The target is a thioredoxin family protein from Pseudomonadota.

Target sequence: MRAEPAAGPVLTLYGRAGCHLCEVMQSALQGLRSRSAFELRLVDVDDDLELARRYGALVPVLEAGGRELCHYVLDEAAVSAYLARIG

Starting minibinder sequence: GGMSPADARAREELVKLTNAPPTEASIRAAERVVERVKGNPMLAEIARLVLDHRRKEYAELLQ

Predicted starting complex, target first:
Amino acid sequence: MRAEPAAGPVLTLYGRAGCHLCEVMQSALQGLRSRSAFELRLVDVDDDLELARRYGALVPVLEAGGRELCHYVLDEAAVSAYLARIG
Amino acid sequence: GGMSPADARAREELVKLTNAPPTEASIRAAERVVERVKGNPMLAEIARLVLDHRRKEYAELLQ
């Protein structure tokens, strides 16, 4: 057994090092992954000046399909609605 | 332990306010949540960010 098969849609969490709310949202998303099929991609906004400009005041930002699902606090309903729409 | 019922309600209100229209009413609602959650450090941090973001967006609309 090796590479996992594709696990479904990818949700991207924009955050930064030392961001307590980013850690809280990441932890909540890992818990949600146990109940919903998606992959979580983590991006540190300070790795890119454009990302820092776009998202820096809003981290943590959860995005999928090129659109923001929520920021600051996880909105599980928004995630569920997105997953239902593309499923 | 688990989150108190009051804190759970405050968390849900903060979720709603995060993308609410930047109105005086949404600012006042966020201010009330900041006061209600002072005893919960995580919610207080979220509430302050929500309030500051609402105020910033409202100020931008007035220009």
């Amino acid at each position: 057994m090796r590479a996992e098969p594709a696990a479904g849609p990818v949700l991207t969490l924009y955050g930064r090092a030392g961001c307590h709310l980013c850690e809280v949202m990441q932890s909540a998303l890992q818990g949600l992954r146990s109940r919903s099929a998606f992959e979580l991609r983590l991006v540190d906004v300070d790795d890119d000046l454009e990302l820092a400009r776009r998202y820096g005041a809003l981290v943590p930002v959860l995005e999928a399909g090129g659109r923001e699902l929520c920021h600051y606090v996880l909105d599980e309903a928004a995630v569920s609605a997105y997953l239902a729409r593309i499923g | 332990g688990g989150m108190s019922p009051a804190d759970a309600r405050a968390r849900e209100e903060l979720v709603k306010l995060t993308n609410a229209p930047p109105t005086e009413a949404s600012i006042r609602a966020a201010e009330r949540v900041v006061e209600r959650v002072k005893g919960n450090p995580m919610l207080a941090e979220i509430a302050r960010l929500v309030l500051d973001h609402r105020r910033k967006e409202y100020a931008e609309l007035l220009q």

Nothing here rests on a binding measurement: every structure and every effect is a prediction.

The first variant, I46V+L49K, changes two residues a turn apart on helix 3 of the binder. In the starting design, I46 lies against the target's L21 and V73, and L49 against its Y72. Together the changes are predicted to improve binding, and this variant becomes the parent sequence. V46 keeps the same partners despite being a carbon smaller, while K49 stays on Y72 and also reaches L21. Lysine can plausibly stand in for leucine here because its long aliphatic stem can lie along a hydrophobic surface while the charged tip stays in water. Since the changes arrive together, the gain cannot be assigned to either one.

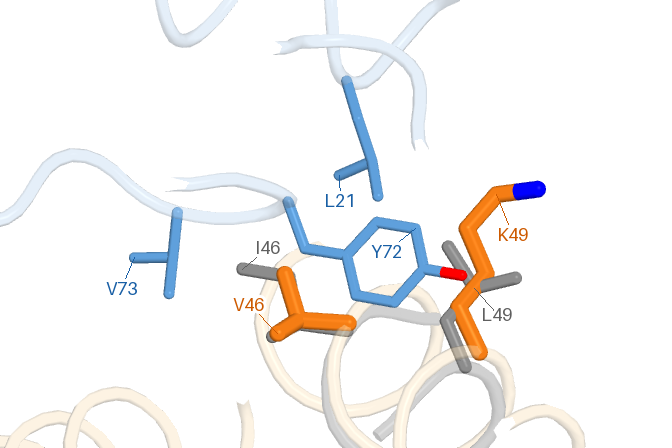
Close-up of I46V+L49K, with the old side chains in gray, the new ones in orange and target residues L21, Y72 and V73 in blue. Here and below, any dashes link polar atoms that lie close in one sampled model; the text goes by what most predictions agree on, which may be fewer bonds.

H53R lies a turn farther along helix 3, where the histidine of the parent sequence touches the target's L58 and Y72. Predicted affinity decreases, so H53 stays. The arginine meets the same residues, which means the contacts alone do not explain the loss. A compact ring may simply sit better between a leucine and a tyrosine than a long, flexible, charged side chain does.

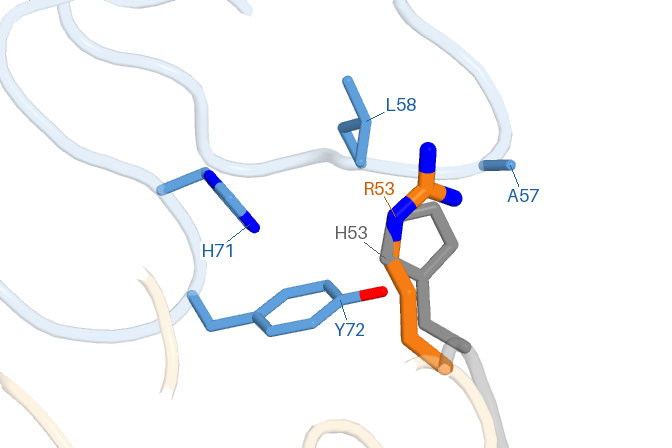
H53R shown with target residues A57, L58, H71 and Y72.

V46W puts the largest aromatic side chain in place of the binder valine that rests on the target's L21 and V73. The change is predicted to impair binding severely, and the valine is kept. No reliable bound arrangement emerges, so there are no new contacts to read. The likely problem is bulk: a site that accommodates valine or isoleucine may have no room for an indole unless helix 3 lifts away from the target.

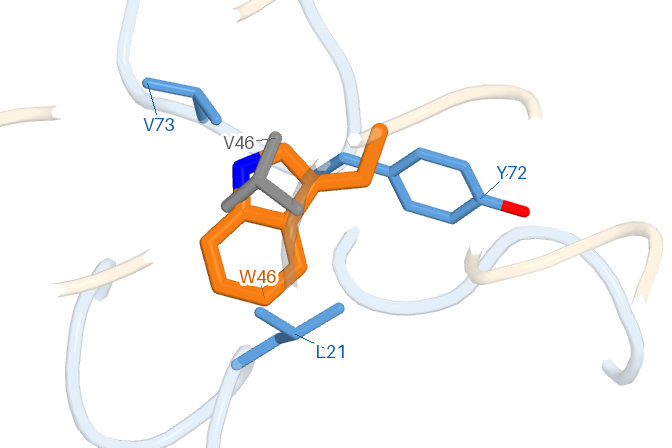
V46W beside the target's L21, Y72 and V73.

On helix 1 of the binder, N19I replaces an asparagine that only grazes the target's E68. Predicted affinity decreases sharply, and the change is dropped. The variant cannot be placed on the target with any certainty. Losing so marginal a contact hardly accounts for an effect this large, which suggests that the isoleucine itself is at fault. It would bring a branched, nonpolar group close to a carboxylate that prefers water or a hydrogen bond donor.

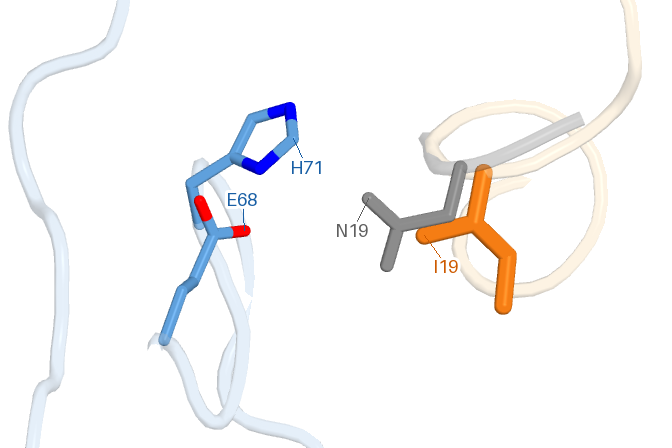
N19I near target residues E68 and H71, with the variant laid onto the earlier design's pose.

K49V+V50M alters two neighbors on helix 3. In the parent sequence, K49 lies along the target's L21 and Y72, and V50 also touches Y72. The pair is predicted to diminish binding greatly, and neither change is carried forward. The modelled complex is too uncertain to interpret. Valine at 49 may be too short to cover the surface that lysine does, or methionine at 50 may crowd the tyrosine, but this variant cannot separate those possibilities.

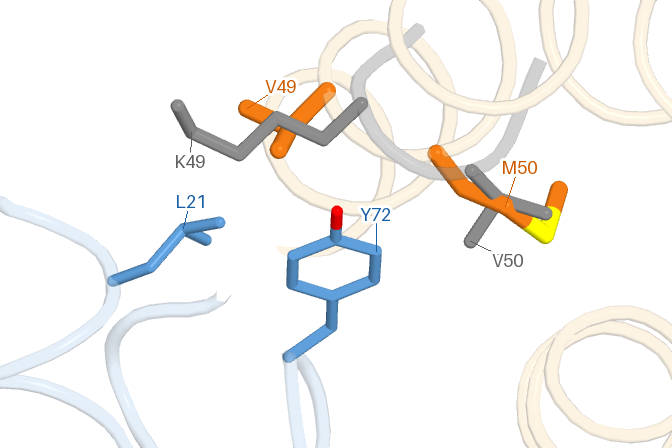
K49V+V50M with the target's L21 and Y72.

T18S removes a single methyl group from the helix 1 threonine that sits against the target's H71. The result is a large decrease in predicted affinity, so T18 remains. With serine, the binder finds no well-defined position on the target. The methyl group probably supplies much of the packing against the histidine ring, and the branched side chain may also help hold the local geometry. A substitution that looks conservative in a sequence can remove the very atoms that an interface uses.

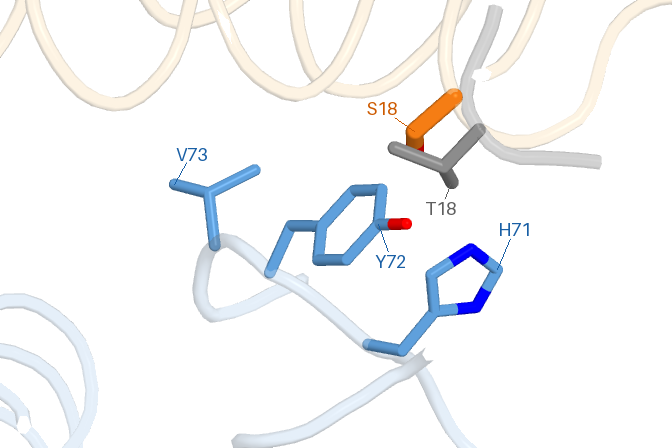
T18S alongside target residues H71, Y72 and V73.

N19Q lengthens the binder's asparagine, still only in glancing contact with the target's E68, by one methylene group. This is predicted to boost binding strongly, and Q19 joins V46 and K49 in the parent sequence. The glutamine forms a hydrogen bond to E68. The simplest reading is that asparagine has suitable chemistry but too little reach, and the extra carbon brings the amide close enough to donate to the carboxylate. That also fits the poor showing of isoleucine, whose side chain has no donor to offer.

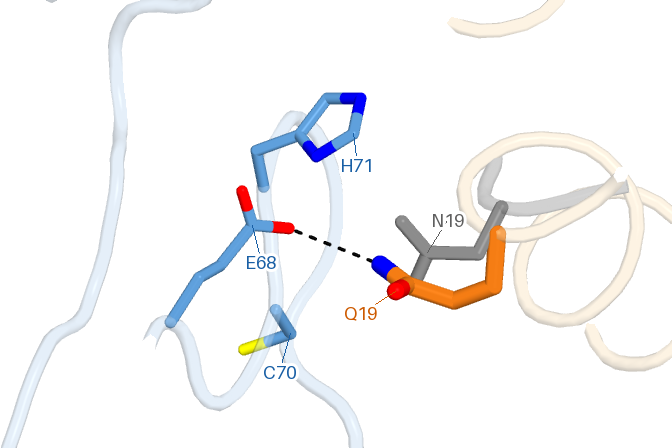
N19Q with E68, C70 and H71 of the target.

E45L exchanges an acidic residue on helix 3 for a hydrophobic one. In the current parent sequence, the glutamate makes a hydrogen bond to the target's H20 and leans on L21. Predicted affinity decreases steeply, and E45 is retained. The leucine still touches both H20 and L21, but the hydrogen bond is gone. Nonpolar contact with the same residues appears to be a poor substitute for a polar partner to the histidine.

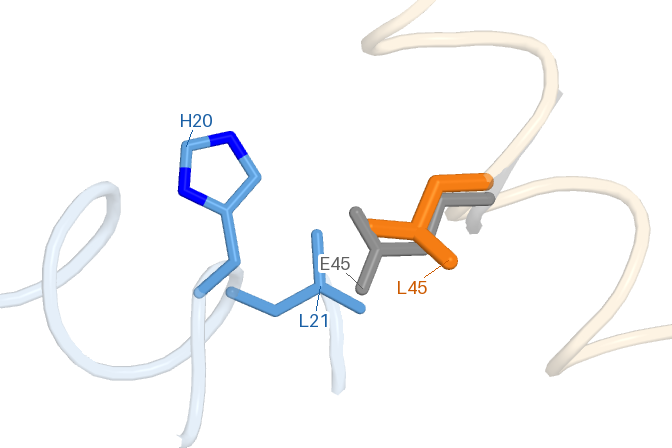
E45L next to target residues H20 and L21.

E45R reverses the charge of that same glutamate, with its bond to the target's H20 and its contact with L21. The variant is predicted to impair binding heavily and is set aside. It yields no dependable model of the complex. Arginine is longer than glutamate, and its side chain donates hydrogen bonds where a carboxylate accepts them. Taken with the leucine result, this suggests that H20 is best served by an acceptor, perhaps specifically a negatively charged one.

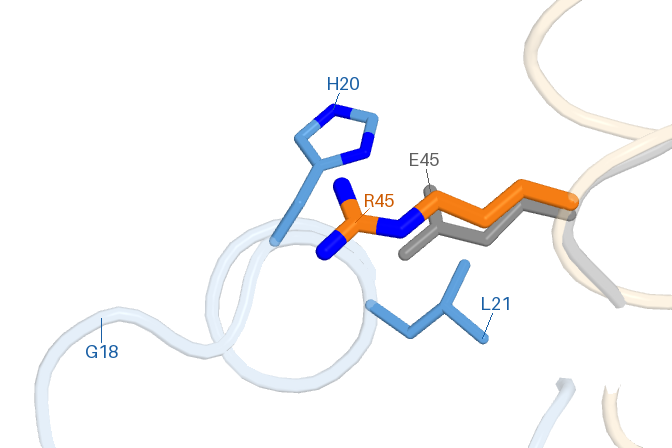
E45R superimposed on the earlier design's pose, with the target's G18, H20 and L21.

K49R keeps the positive charge at the binder position where lysine lies across the target's L21 and Y72. Predicted affinity is essentially unchanged, and the parent sequence keeps its lysine. The arginine stays against Y72 and gains a hydrogen bond to the backbone of the target's V59, but it no longer touches L21. The gain and the loss may roughly cancel. A new hydrogen bond need not be a net benefit, since both partners give up water to make it.

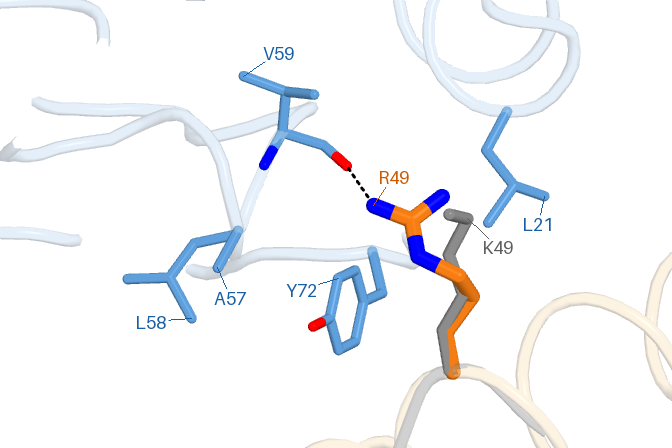
K49R among target residues L21, A57, L58, V59 and Y72.

M42F introduces an aromatic ring toward the beginning of helix 3, where the methionine of the parent sequence now contacts only the target's L21. The change is predicted to improve binding and is carried forward. F42 touches V24 and V73 as well as L21, bridging hydrophobic residues from a helix and a loop of the target. A broad, rigid ring probably covers this patch more fully than a slender methionine, and it has less flexibility to lose on binding.

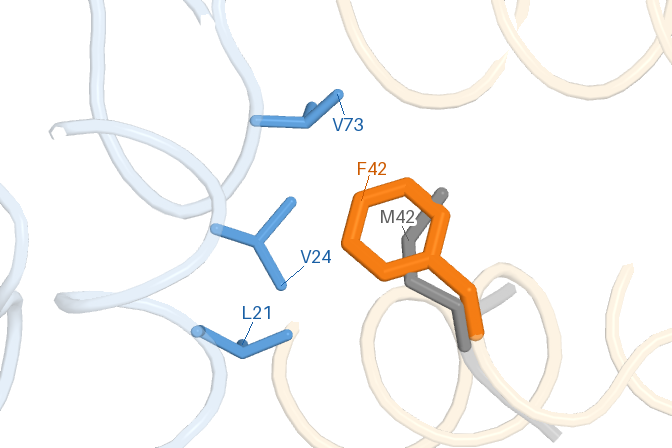
M42F with the target's L21, V24 and V73.

Back on helix 1, V15K puts a lysine in place of the valine that rests against the target's D75. This is predicted to diminish binding drastically, and V15 stays. One might expect a salt bridge to the aspartate, but no credible complex is obtained to support one. The valine may matter more as a compact shape that fits against the target's loop, and a nearby opposite charge is no guarantee that a long side chain can be accommodated.

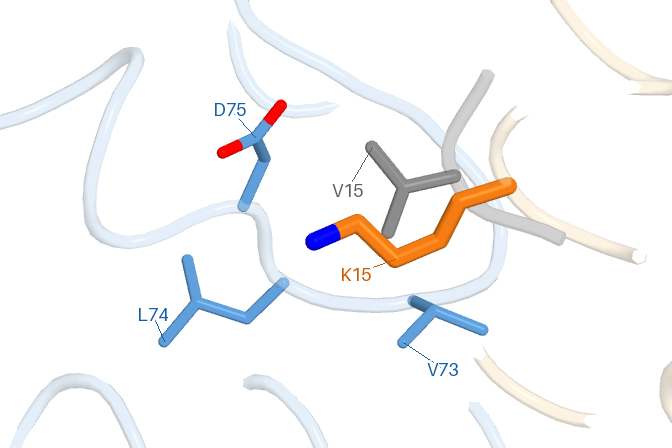
V15K beside target residues V73, L74 and D75.

Q19V+F42L changes both of the binder's contact helices. Q19 makes the hydrogen bond to the target's E68, while F42 covers its L21, V24 and V73. Predicted affinity decreases by a wide margin, leaving the parent sequence as it is. The binding geometry is unresolved. A valine side chain cannot make the hydrogen bond and resembles the isoleucine already tried at 19, while leucine offers less surface than phenylalanine. Either or both could be responsible, so leucine at 42 cannot be judged on its own.

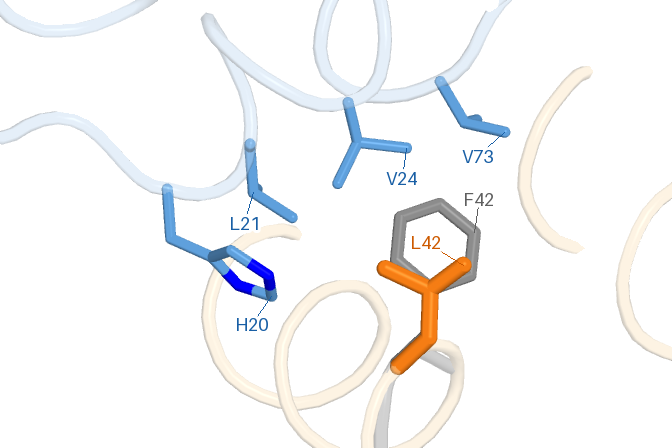
The F42L change of Q19V+F42L, overlaid on the earlier design's pose, with target residues H20, L21, V24 and V73.

F42W+K49E enlarges the binder ring that sits on the target's L21, V24 and V73, and reverses the charge of the lysine lying on L21 and Y72. The combination is predicted to impair binding severely, and both changes are discarded. Again there is no trustworthy placement of the binder. Tryptophan may overfill the hydrophobic patch. Glutamate has less nonpolar surface to offer Y72 than leucine, lysine or arginine, all of which are accommodated at 49. How the loss divides between the two changes is unknown.

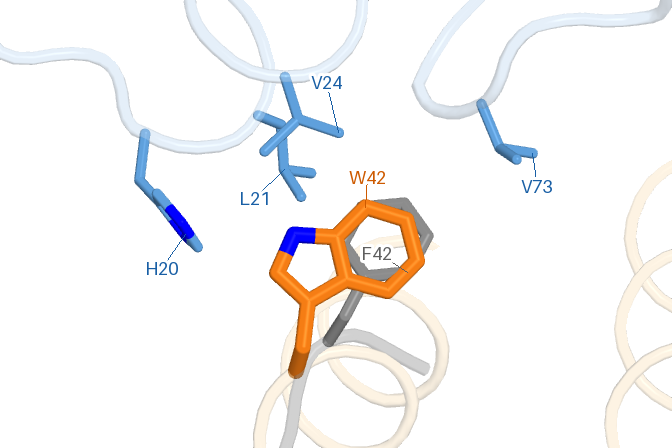
The F42W change of F42W+K49E, laid onto the earlier design's pose, with the target's H20, L21, V24 and V73.

V15Y places a large aromatic residue on helix 1, where the valine meets the target's D75. Predicted affinity decreases greatly, and the valine is kept. The prediction does not settle on a bound structure. Tyrosine and lysine differ widely in chemistry, and either could in principle bond to an aspartate, yet both fare badly. Their shared feature is length, which points to limited room at position 15.

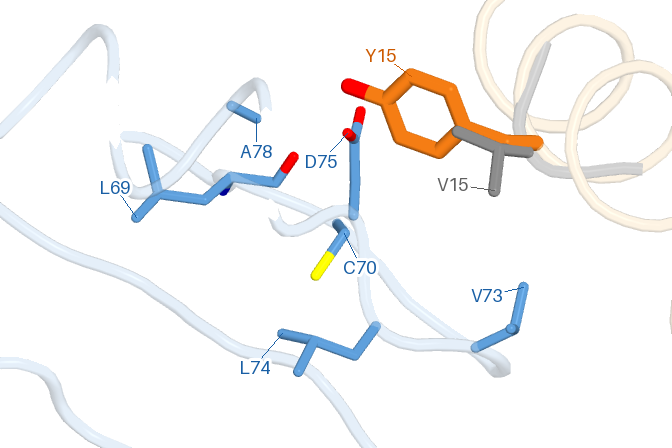
V15Y superimposed on the earlier design's pose, with target residues including V73, L74, D75 and A78.

V46M substitutes a flexible, unbranched side chain for the helix 3 valine in contact with the target's L21 and V73. It is predicted to diminish binding sharply and is not adopted. No convincing complex results. Volume alone is an unlikely explanation, because methionine is about the size of the isoleucine that occupies this site in the starting design. Considered alongside tryptophan, it suggests that the site favors a short, beta-branched shape over side chains that project farther from the helix.

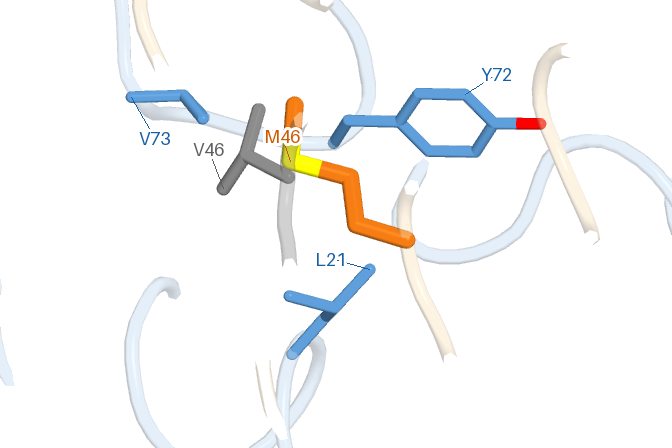
V46M with target residues L21, Y72 and V73.

The best design of the run is therefore N19Q+M42F+I46V+L49K. Its predicted binding is far stronger than that of the starting design, and its interface is modelled with confidence.

Final sequence: GGMSPADARAREELVKLTQAPPTEASIRAAERVVERVKGNPFLAEVARKVLDHRRKEYAELLQ

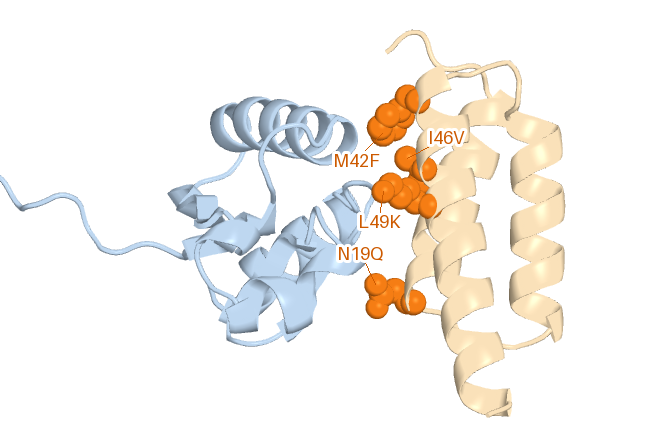
The whole final complex, with the target in pale blue, the binder in pale orange and the side chains changed by N19Q+M42F+I46V+L49K as orange spheres.

Against this target, the predictions favor a binder that lays one helix over the hydrophobic surface formed by the target's L21, V24, L58, Y72 and V73. On the binder's helix 3, that means phenylalanine at 42 to span L21, V24 and V73, and a compact, beta-branched residue such as valine at 46. Position 49 is suited by lysine or arginine, with a long stem to lay against the target's Y72, which the binder's V50 also touches. Histidine is preferred to arginine at 53, next to the target's L58, and glutamate at 45 supplies the hydrogen bond to the target's H20.

On helix 1, the predictions favor glutamine at 19, long enough to bond to the target's E68, threonine at 18 against H71, and a small valine at 15 against D75. The binder's R11 rests on the target's V73 and bonds to the backbone of L74, though no variant tests its importance. The changes to avoid are long or bulky side chains at 15 and 46, trimming the threonine at 18, hydrophobic replacements at 19 or 45, and a positive charge at 45.